# Reading a minibinder's interface with IalB, mutation by mutation

The starting design is a helical minibinder of 68 residues that lies across the strands of its target, the invasion associated locus B (IalB) protein from Acuticoccus.

Target sequence: MRSIAALILILFPLSASAQVPQLLQQYGDWEAYRYEANGKTTCYVLTKPKTLAPPNRNHGDVFFFLTTRPGDDVTNEASVLVGYPFAPDSTVTVDIDGREFTMFTKDDGAWVESPADEAQLVAAMRAGSRMTVKGKSARGTETTYTFSLSGVTAGSDRISSGCKN

Starting binder sequence: MIEKFFVEKSFTSEFRRVIEKYGPKAKKPLFKQYREFYKIFEELVEEYGEPEGIKLIKEIMEAYAESQ

In silico complex, binder last:
Amino acid sequence: MRSIAALILILFPLSASAQVPQLLQQYGDWEAYRYEANGKTTCYVLTKPKTLAPPNRNHGDVFFFLTTRPGDDVTNEASVLVGYPFAPDSTVTVDIDGREFTMFTKDDGAWVESPADEAQLVAAMRAGSRMTVKGKSARGTETTYTFSLSGVTAGSDRISSGCKN
Amino acid sequence: MIEKFFVEKSFTSEFRRVIEKYGPKAKKPLFKQYREFYKIFEELVEEYGEPEGIKLIKEIMEAYAESQ
């Protein structure tokens, strides 16, 4: 008689793997980070707004990112994160030196729809000194953020060349 | 917080690639379904992990875009 060996499936609960982003370096007003989760490396630069309008409102955490994910073949992906939901079907506008770019919104995030427009936005960011970002909250509040572009070129170069797969 | 945003960025990158692959006729239908695809993606990541979740949501969005 052959004994049937019971296959013991050891089910480890999937731990929510919260990796802490690691600061690589400050570049002017932009901070470069490396983040590893789920077998993927993400590098990004971010900055916080210099000014937030309306004043005396809770905007939550507001960031502008450029992100590189070598495993996904993503370079200098522009995005915005705010502390509130954007109005459904609204757009975010970005102005640099009178050039205007649009981003689509979903919940609290905004992204550039087209890679060609994104490349133009990034080029304008590298050439400019200040960037104005405007959106509309789901509650109907029009928001305006100004960001420094000081250091974005050095930061974006760092995450493009220094973000290993 | 920020970790959840990076999972969403992975989805958004694939969503943009599907729009690019299938062209202007798929763009409006895909954006109309963005929220539903993202909900499905979150469920797939919870069940199978992010690498498999990305693969599966891409296939779902491509099948939908193809039908448009």
């Amino acid at each position: 008689m052959r004994s049937i060996a019971a296959l013991i499936l050891i089910l480890f609960p999937l731990s929510a793997s919260a990796q802490v982003p690691q600061l690589l370096q400050q570049y002017g007003d932009w901070e470069a980070y490396r983040y590893e989760a789920n077998g993927k490396t993400t590098c990004y630069v971010l900055t916080k707004p210099k000014t937030l309008a309306p004043p005396n409102r809770n905007h939550g955490d507001v960031f502008f990112f450029l992100t590189t994910r070598p495993g996904d073949d993503v370079t200098n992906e522009a995005s915005v994160l705010v502390g509130y939901p954007f109005a459904p079907d609204s757009t975010v506008t970005v102005d640099i030196d009178g050039r205007e770019f649009t981003m689509f919104t979903k919940d609290d995030g905004a992204w550039v729809e087209s890679p060609a427009d994104e490349a133009q936005l990034v080029a304008a960011m590298r050439a400019g000194s200040r960037m104005t970002v405007k959106g509309k909250s789901a509650r109907g509040t029009e928001t305006t953020y100004t960001f420094s572009l000081s250091g974005v070129t050095a930061g974006s170069d760092r995450i493009s060349s220094g973000c290993k797969n | 917080m920020i970790e959840k945003f990076f999972v969403e960025k992975s989805f958004t990158s694939e969503f943009r690639r599907v729009i690019e692959k299938y062209g202007p006729k798929a763009k409006k239908p895909l954006f109309k379904q963005y929220r539903e695809f993202y909900k499905i993606f979150e469920e797939l990541v919870e069940e199978y992990g992010e690498p498999e979740g990305i693969k599966l949501i891409k296939e779902i969005m491509e099948a939908y875009a193809e039908s448009q």

The binder's first helix supplies most of the contacts. It runs from an aromatic patch around the target's Tyr35, Tyr44 and Phe65 toward the target's acidic Glu77 and Glu118. The second helix sits beside target residues Phe104, Lys106 and Glu113, and the third reaches the target loop at Asn38.

All structures and outcomes here are computed, and none has been confirmed by experiment. Each variant is compared with the baseline, meaning the best design so far.

## Tyr38 to Gln

Tyr38, on the binder's second helix, rests against the target's Lys106. Does glutamine here make a better binder?

No, the prediction is a worse one. The variant cannot be placed reliably on the target, so its contacts are unknown. The ring may give the lysine's hydrocarbon stem a surface that glutamine cannot match.

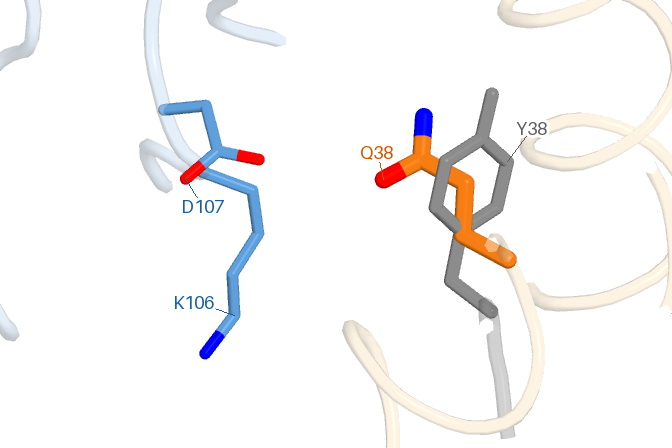
Tyr38 to Gln beside the target's Lys106 and Asp107, with the old side chain gray, the new one orange and target residues blue. Here and below, any dashes link polar atoms that lie close in one sampled model; the text counts only contacts that most of the models share.

## Thr12 to Arg

The binder's Thr12 nestles against the target's Phe104 and Trp111. Can you tell whether arginine improves affinity?

Predicted affinity drops, and no dependable bound arrangement emerges. A long, charged side chain probably fits poorly where a small one meets these rings.

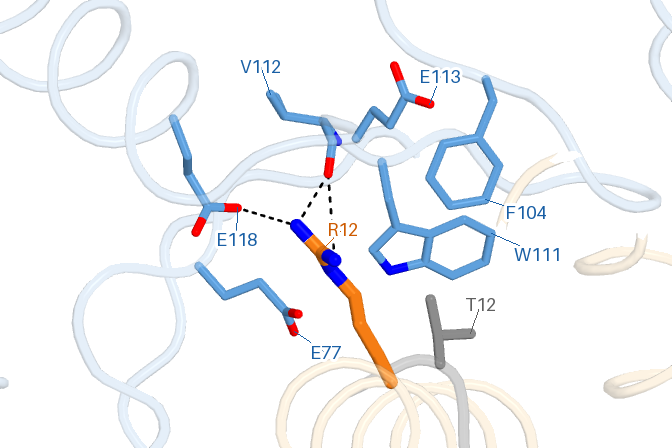
Thr12 to Arg, with target residues including Phe104 and Trp111.

## Phe6 to Lys

The binder's Phe6 lies on the target's Tyr35, Thr42 and Tyr44. With lysine in its place, is binding increased, decreased or unchanged?

Predicted binding is decreased, and the binder's position is uncertain. A likely cost is bringing a charge onto a largely aromatic surface.

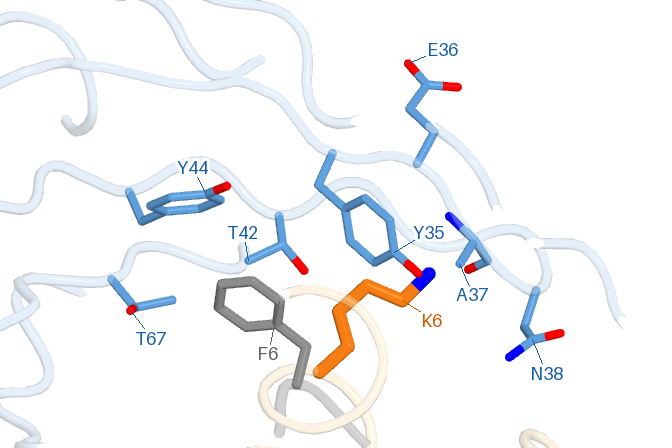
Phe6 to Lys, laid onto the earlier design's pose near the target's Tyr35, Thr42 and Tyr44.

## Phe6 to Leu

Leucine is another replacement for the binder's ring on that same tyrosine patch. Does it make a better binder?

Yes, it is predicted to, and Leu6 joins the baseline. It keeps the target's Tyr35 and Tyr44 but leaves Thr42. The binder's Ile2 now reaches the target's Phe63, and its Phe5 reaches the target's Val80 and Gly109, although its Lys9 loses a salt bridge to the target's Glu77. A smaller side chain that remains hydrophobic may let the helix settle more snugly.

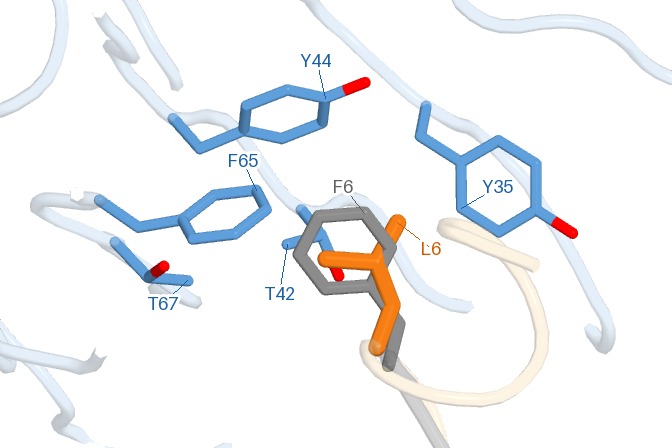
Phe6 to Leu, with target residues including Tyr35, Thr42 and Tyr44.

## Arg16 to Gly

The binder's Arg16 forms salt bridges with the target's Glu77 and Glu118 and hydrogen bonds to the target backbone at Val112 and Glu113. Would you expect glycine to improve affinity?

Predicted affinity drops sharply, leaving no trustworthy model of the complex. Glycine has no side chain to make those bonds, and its flexibility may also weaken the helix.

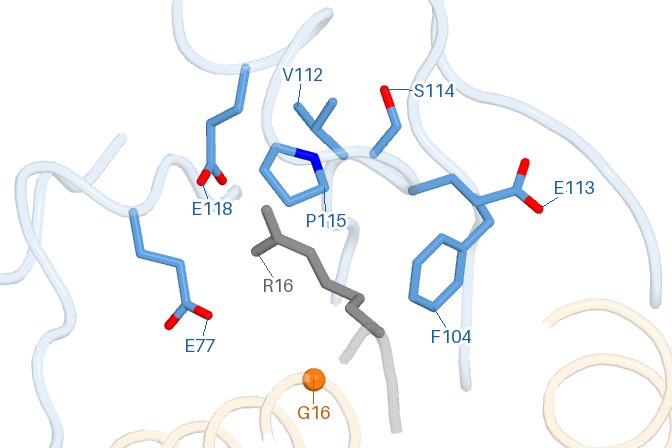
Arg16 to Gly near the target's Glu77, Val112, Glu113 and Glu118.

## Lys9 to Gln

The binder's Lys9 touches the target's Phe65 and Thr67 and hydrogen bonds to Thr67 and Ser79, while its backbone bonds to the target's Arg69. Does glutamine leave binding increased, decreased or unchanged?

Predicted binding is greatly increased, and Gln9 is carried forward. It retains the hydrogen bonds to Thr67 and Ser79 and gains no partner, so contacts alone do not explain the result. Plausibly, a neutral amide makes these bonds without the cost of partly burying a charge.

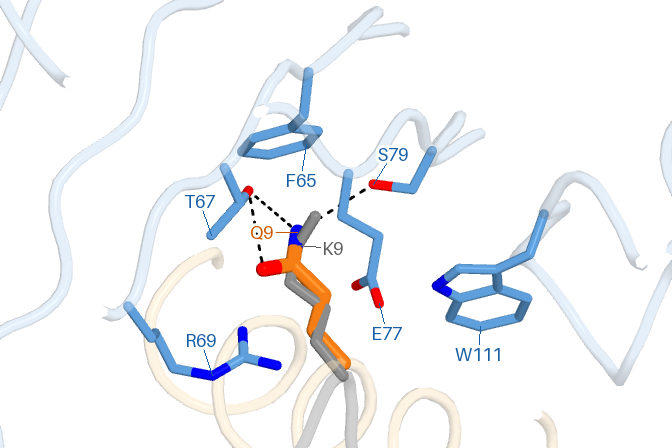
Lys9 to Gln among the target's Thr67, Arg69 and Ser79.

## Gln9 to Phe and Tyr38 to Gln

The binder's Gln9 bonds to the target's Thr67 and Ser79, and its Tyr38 leans on the target's Lys106. Do phenylalanine at 9 and glutamine at 38 make a better binder?

No, a far worse one is predicted. Phe9 presses on the target's Phe65, Thr67 and Ser79 without side-chain hydrogen bonds, and Gln38 only grazes the target's Asp107. Covering hydroxyl groups without bonding to them may be costly, but Tyr38 to Gln was already unfavorable alone, so both mutations could contribute.

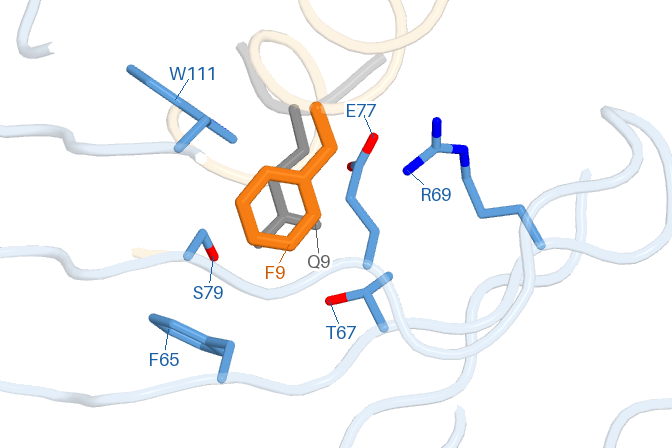
Gln9 to Phe beside the target's Phe65, Thr67 and Ser79.

## Gln9 to Arg and Ser10 to Ile

Next to the hydrogen-bonding Gln9, the binder's Ser10 only brushes the target's Lys40, Arg69 and Asp72. Can you say whether arginine at 9 with isoleucine at 10 improves affinity?

Computed affinity falls steeply, and the binder finds no convincing placement. Arginine restores a positive charge where glutamine outperformed lysine, which may matter, but its effect cannot be separated from isoleucine's.

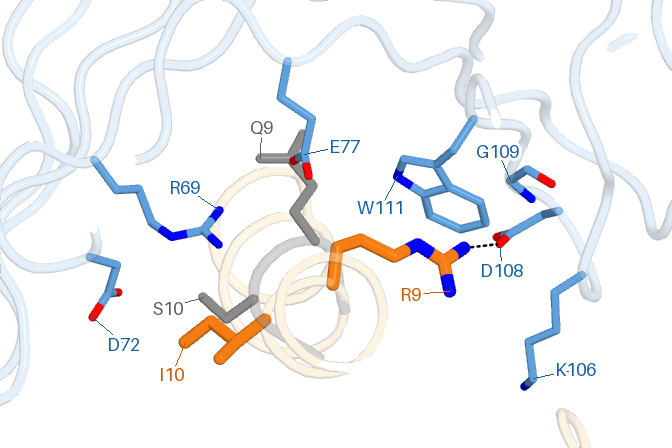
Gln9 to Arg and Ser10 to Ile, with target residues including Arg69, Asp72, Glu77 and Trp111.

## Phe5 to Leu

The binder's Phe5 sits among the target's Phe65, Ser79, Val80, Leu81, Gly109 and Trp111. How would you classify binding with leucine here: increased, decreased or unchanged?

It is greatly decreased in the prediction. Leu5 holds only Phe65 and Leu81, and the binder's Ile2 and Glu3 lose touch with the target's Phe63 and Pro21, respectively. The exchange that helped at position 6 seems to leave this broader pocket underfilled.

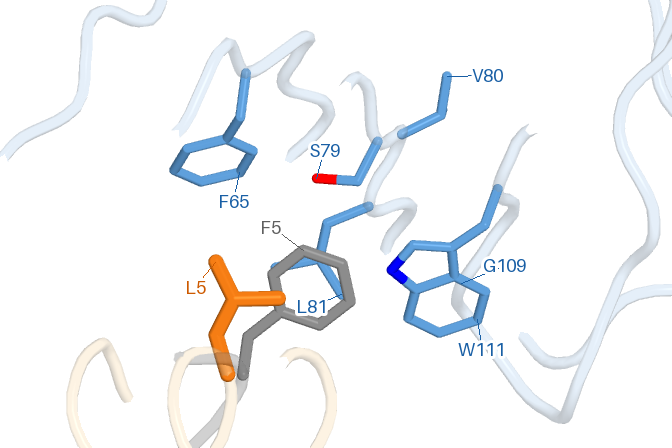
Phe5 to Leu among the target's Phe65, Leu81 and Trp111.

## Ile2 to Trp and Arg16 to Ile

The binder's Ile2 meets the target's Tyr44, Phe63 and Phe65. Its Arg16 bonds to the target's glutamates and backbone and rests on the target's Phe104. Do tryptophan at 2 and isoleucine at 16 make a better binder?

No, the modelled binder is worse. Trp2 adds the target's Tyr33 and Leu46, while Ile16 keeps only Phe104. The lost polar bonds may outweigh the extra packing, though tryptophan's own effect remains unknown.

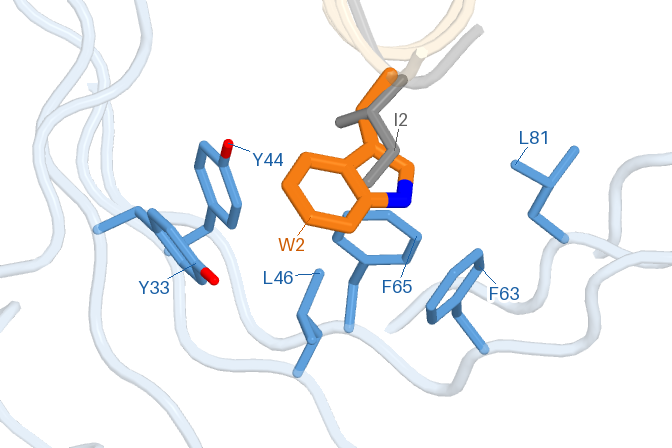
Ile2 to Trp near the target's Tyr33, Tyr44, Leu46, Phe63 and Phe65.

## Arg17 to Trp

The binder's Arg17 hydrogen bonds to the target backbone at Asp72 and Asp73. Do you think tryptophan improves affinity?

Predicted affinity is about steady, so Arg17 stays. Trp17 gives up those bonds and lies against the target's Pro115. With small shifts elsewhere, the new packing may roughly repay the loss.

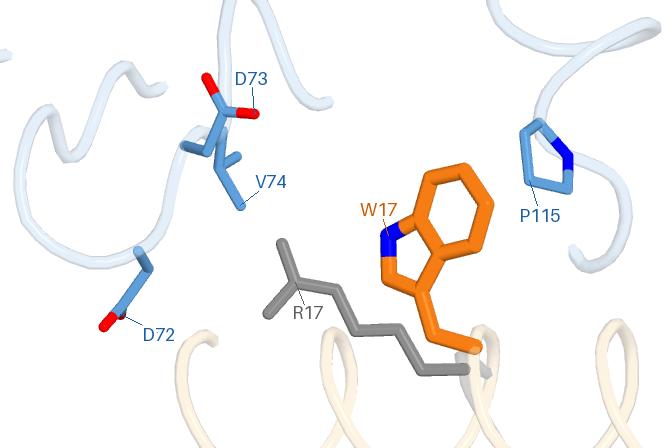
Arg17 to Trp beside the target's Asp72, Asp73, Val74 and Pro115.

## Ser10 to Arg and Pro51 to Glu

The binder's Ser10 scarcely reaches the target, while Pro51, on its third helix, touches the target's Asn38. With arginine at 10 and glutamate at 51, is binding increased, decreased or unchanged?

Predicted binding is increased, and both mutations enter the baseline. Arg10 forms a salt bridge with the target's Asp72 and lies along the target's Arg69, despite the positive charges there and on nearby Lys40. Glu51 contacts the target's Asn38 and Lys40. Either longer side chain, or both, could account for the gain.

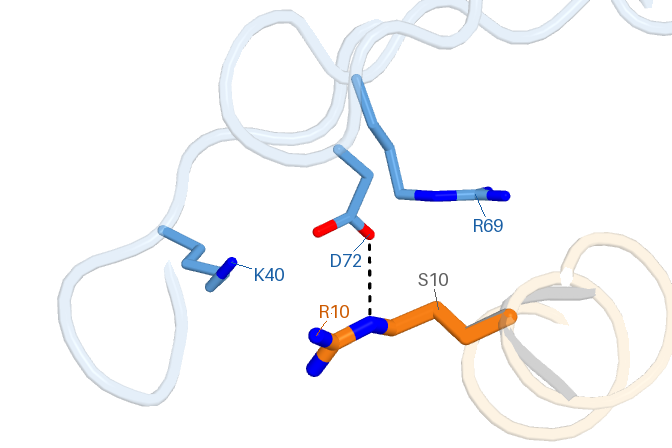
Ser10 to Arg among the target's Lys40, Arg69 and Asp72.

## Arg16 to Pro and Glu51 to Arg

The binder's Arg16 pairs with the target's Glu77 and Glu118, and its Glu51 adjoins the target's Asn38 and Lys40. Do proline at 16 and arginine at 51 make a better binder?

No, the prediction is far worse, with no reliable bound structure. Proline cannot form the salt bridges and tends to disrupt helices, while arginine might repel Lys40. Their shares of the loss are unresolved.

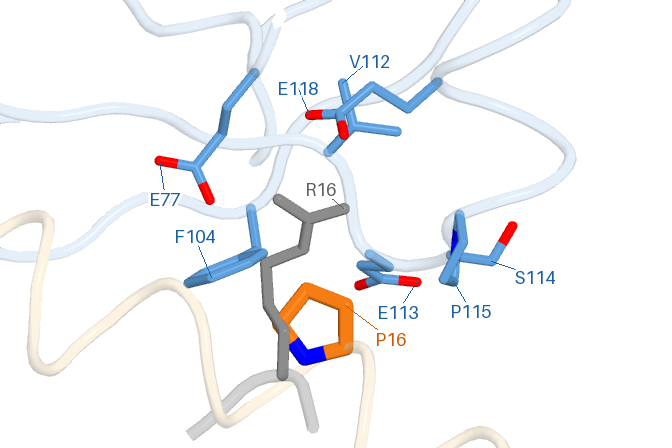
Arg16 to Pro near the target's Glu77, Phe104 and Glu118.

## Glu8 to Lys

The binder's Glu8 touches the target's Trp111 and forms a salt bridge with its Lys106, close to the target's negative Asp107 and Asp108. Can you tell whether reversing the charge with lysine improves affinity?

Computed affinity hardly moves, and Glu8 remains. Lys8 pairs with both aspartates, bonds to the Lys106 backbone and keeps Trp111. However, the binder's Tyr34 and Tyr38 lose their respective contacts with the target's Phe104 and Lys106, so gains and losses may cancel.

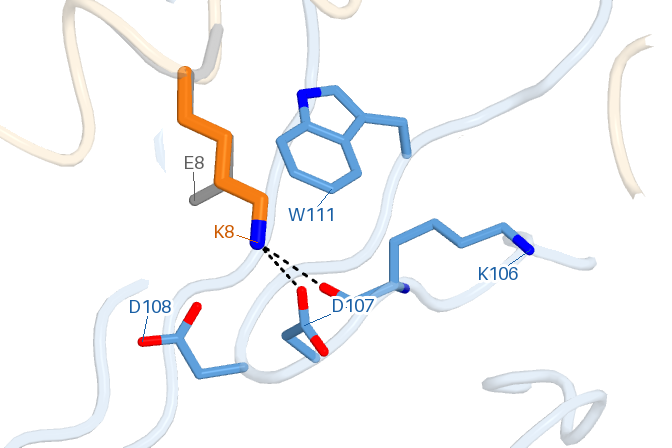
Glu8 to Lys beside the target's Lys106, Asp107, Asp108 and Trp111.

## Arg10 to Asn and Arg16 to Leu

The binder's Arg10 pairs with the target's Asp72, and its Arg16 with the target's Glu77 and Glu118. Would you class binding with asparagine at 10 and leucine at 16 as increased, decreased or unchanged?

Modelled binding is greatly decreased, and the complex is too uncertain to read contacts from. Removing both charges probably costs the first helix its hold on these acidic residues.

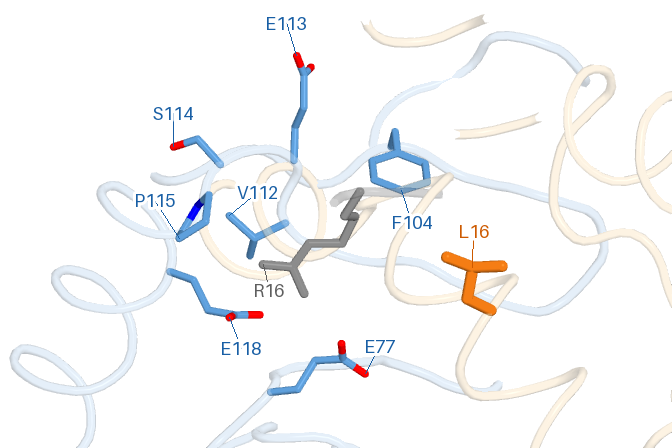
Arg16 to Leu, laid onto the earlier design's pose near the target's Glu77, Phe104 and Glu118.

## Arg16 to Asn

Here the binder's Arg16, with its salt bridges, backbone bonds and packing, is the only residue changed. Does polar, neutral asparagine make a better binder?

No, a worse one is expected. Asn16 still touches the target's Phe104 and bonds to the Val112 backbone, but loses the salt bridges and the Glu113 backbone bond. Polarity alone apparently cannot replace arginine's reach and charge.

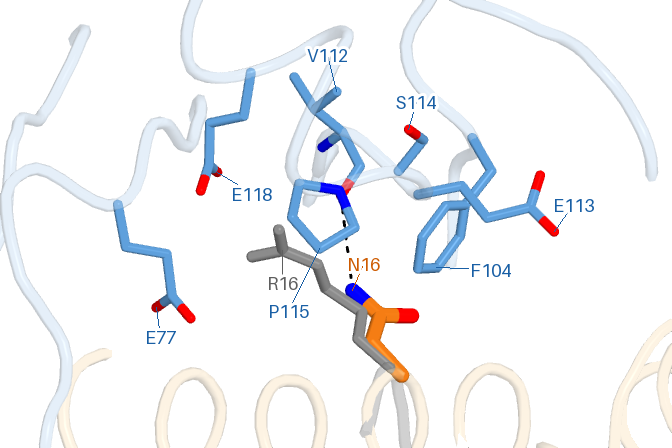
Arg16 to Asn among the target's Glu77, Phe104, Val112 and Glu118.

## Arg35 to Asp

Arg35, on the binder's second helix, forms a salt bridge with the target's Asp107. Would you expect aspartate to improve affinity?

Predicted affinity is essentially steady, and the baseline keeps Arg35. Asp35 only skims the target's Lys106, and the binder's Glu8 loses its salt bridge to that lysine while moving clear of Asp107. The contacts do not fully explain this tolerance; perhaps these charge pairs are exposed to water and contribute little.

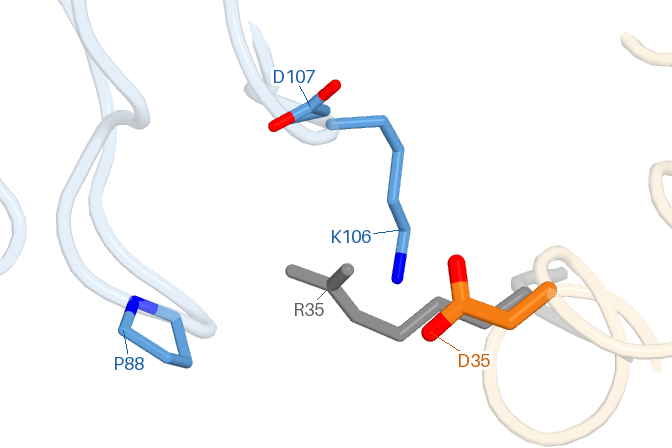
Arg35 to Asp near the target's Pro88, Lys106 and Asp107.

## The final design and what IalB asks of a binder

The best design carries Phe6 to Leu, Lys9 to Gln, Ser10 to Arg and Pro51 to Glu. It is predicted to bind far better than the start, and its interface is modelled with confidence.

Final binder sequence: MIEKFLVEQRFTSEFRRVIEKYGPKAKKPLFKQYREFYKIFEELVEEYGEEEGIKLIKEIMEAYAESQ

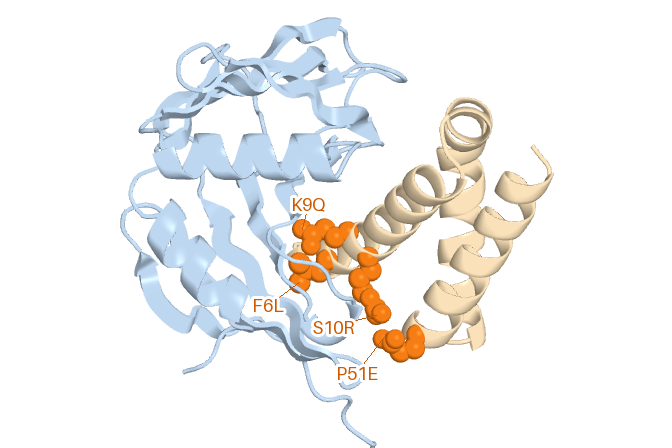
The whole final complex, with the target pale blue, the binder pale orange and side chains that differ from the start as orange spheres.

The predictions favor an interface carried by the binder's first helix. At its hydrophobic end, they favor phenylalanine at 5 to fill the pocket by the target's Phe65 and Trp111, and leucine at 6 against the target's Tyr35 and Tyr44. Farther along, they favor neutral glutamine at 9 for the target's Thr67 and Ser79, compact threonine at 12, and arginine at 16 to span the target's Glu77 and Glu118.

Around this core, the predictions favor keeping the binder's Tyr38 and adding Arg10 with Glu51, which are supported only as a pair. Binder positions 8, 17 and 35 look more forgiving, since each accepts a very different side chain with little predicted change.

The changes the predictions advise against in the binder are a smaller side chain at 5, a positive charge at 6, 9 or 12, and glutamine at 38. An aromatic ring at 9 is suspect, though it appears only alongside another mutation. The most consistent warning concerns Arg16: every variant that replaces it is predicted to bind less well.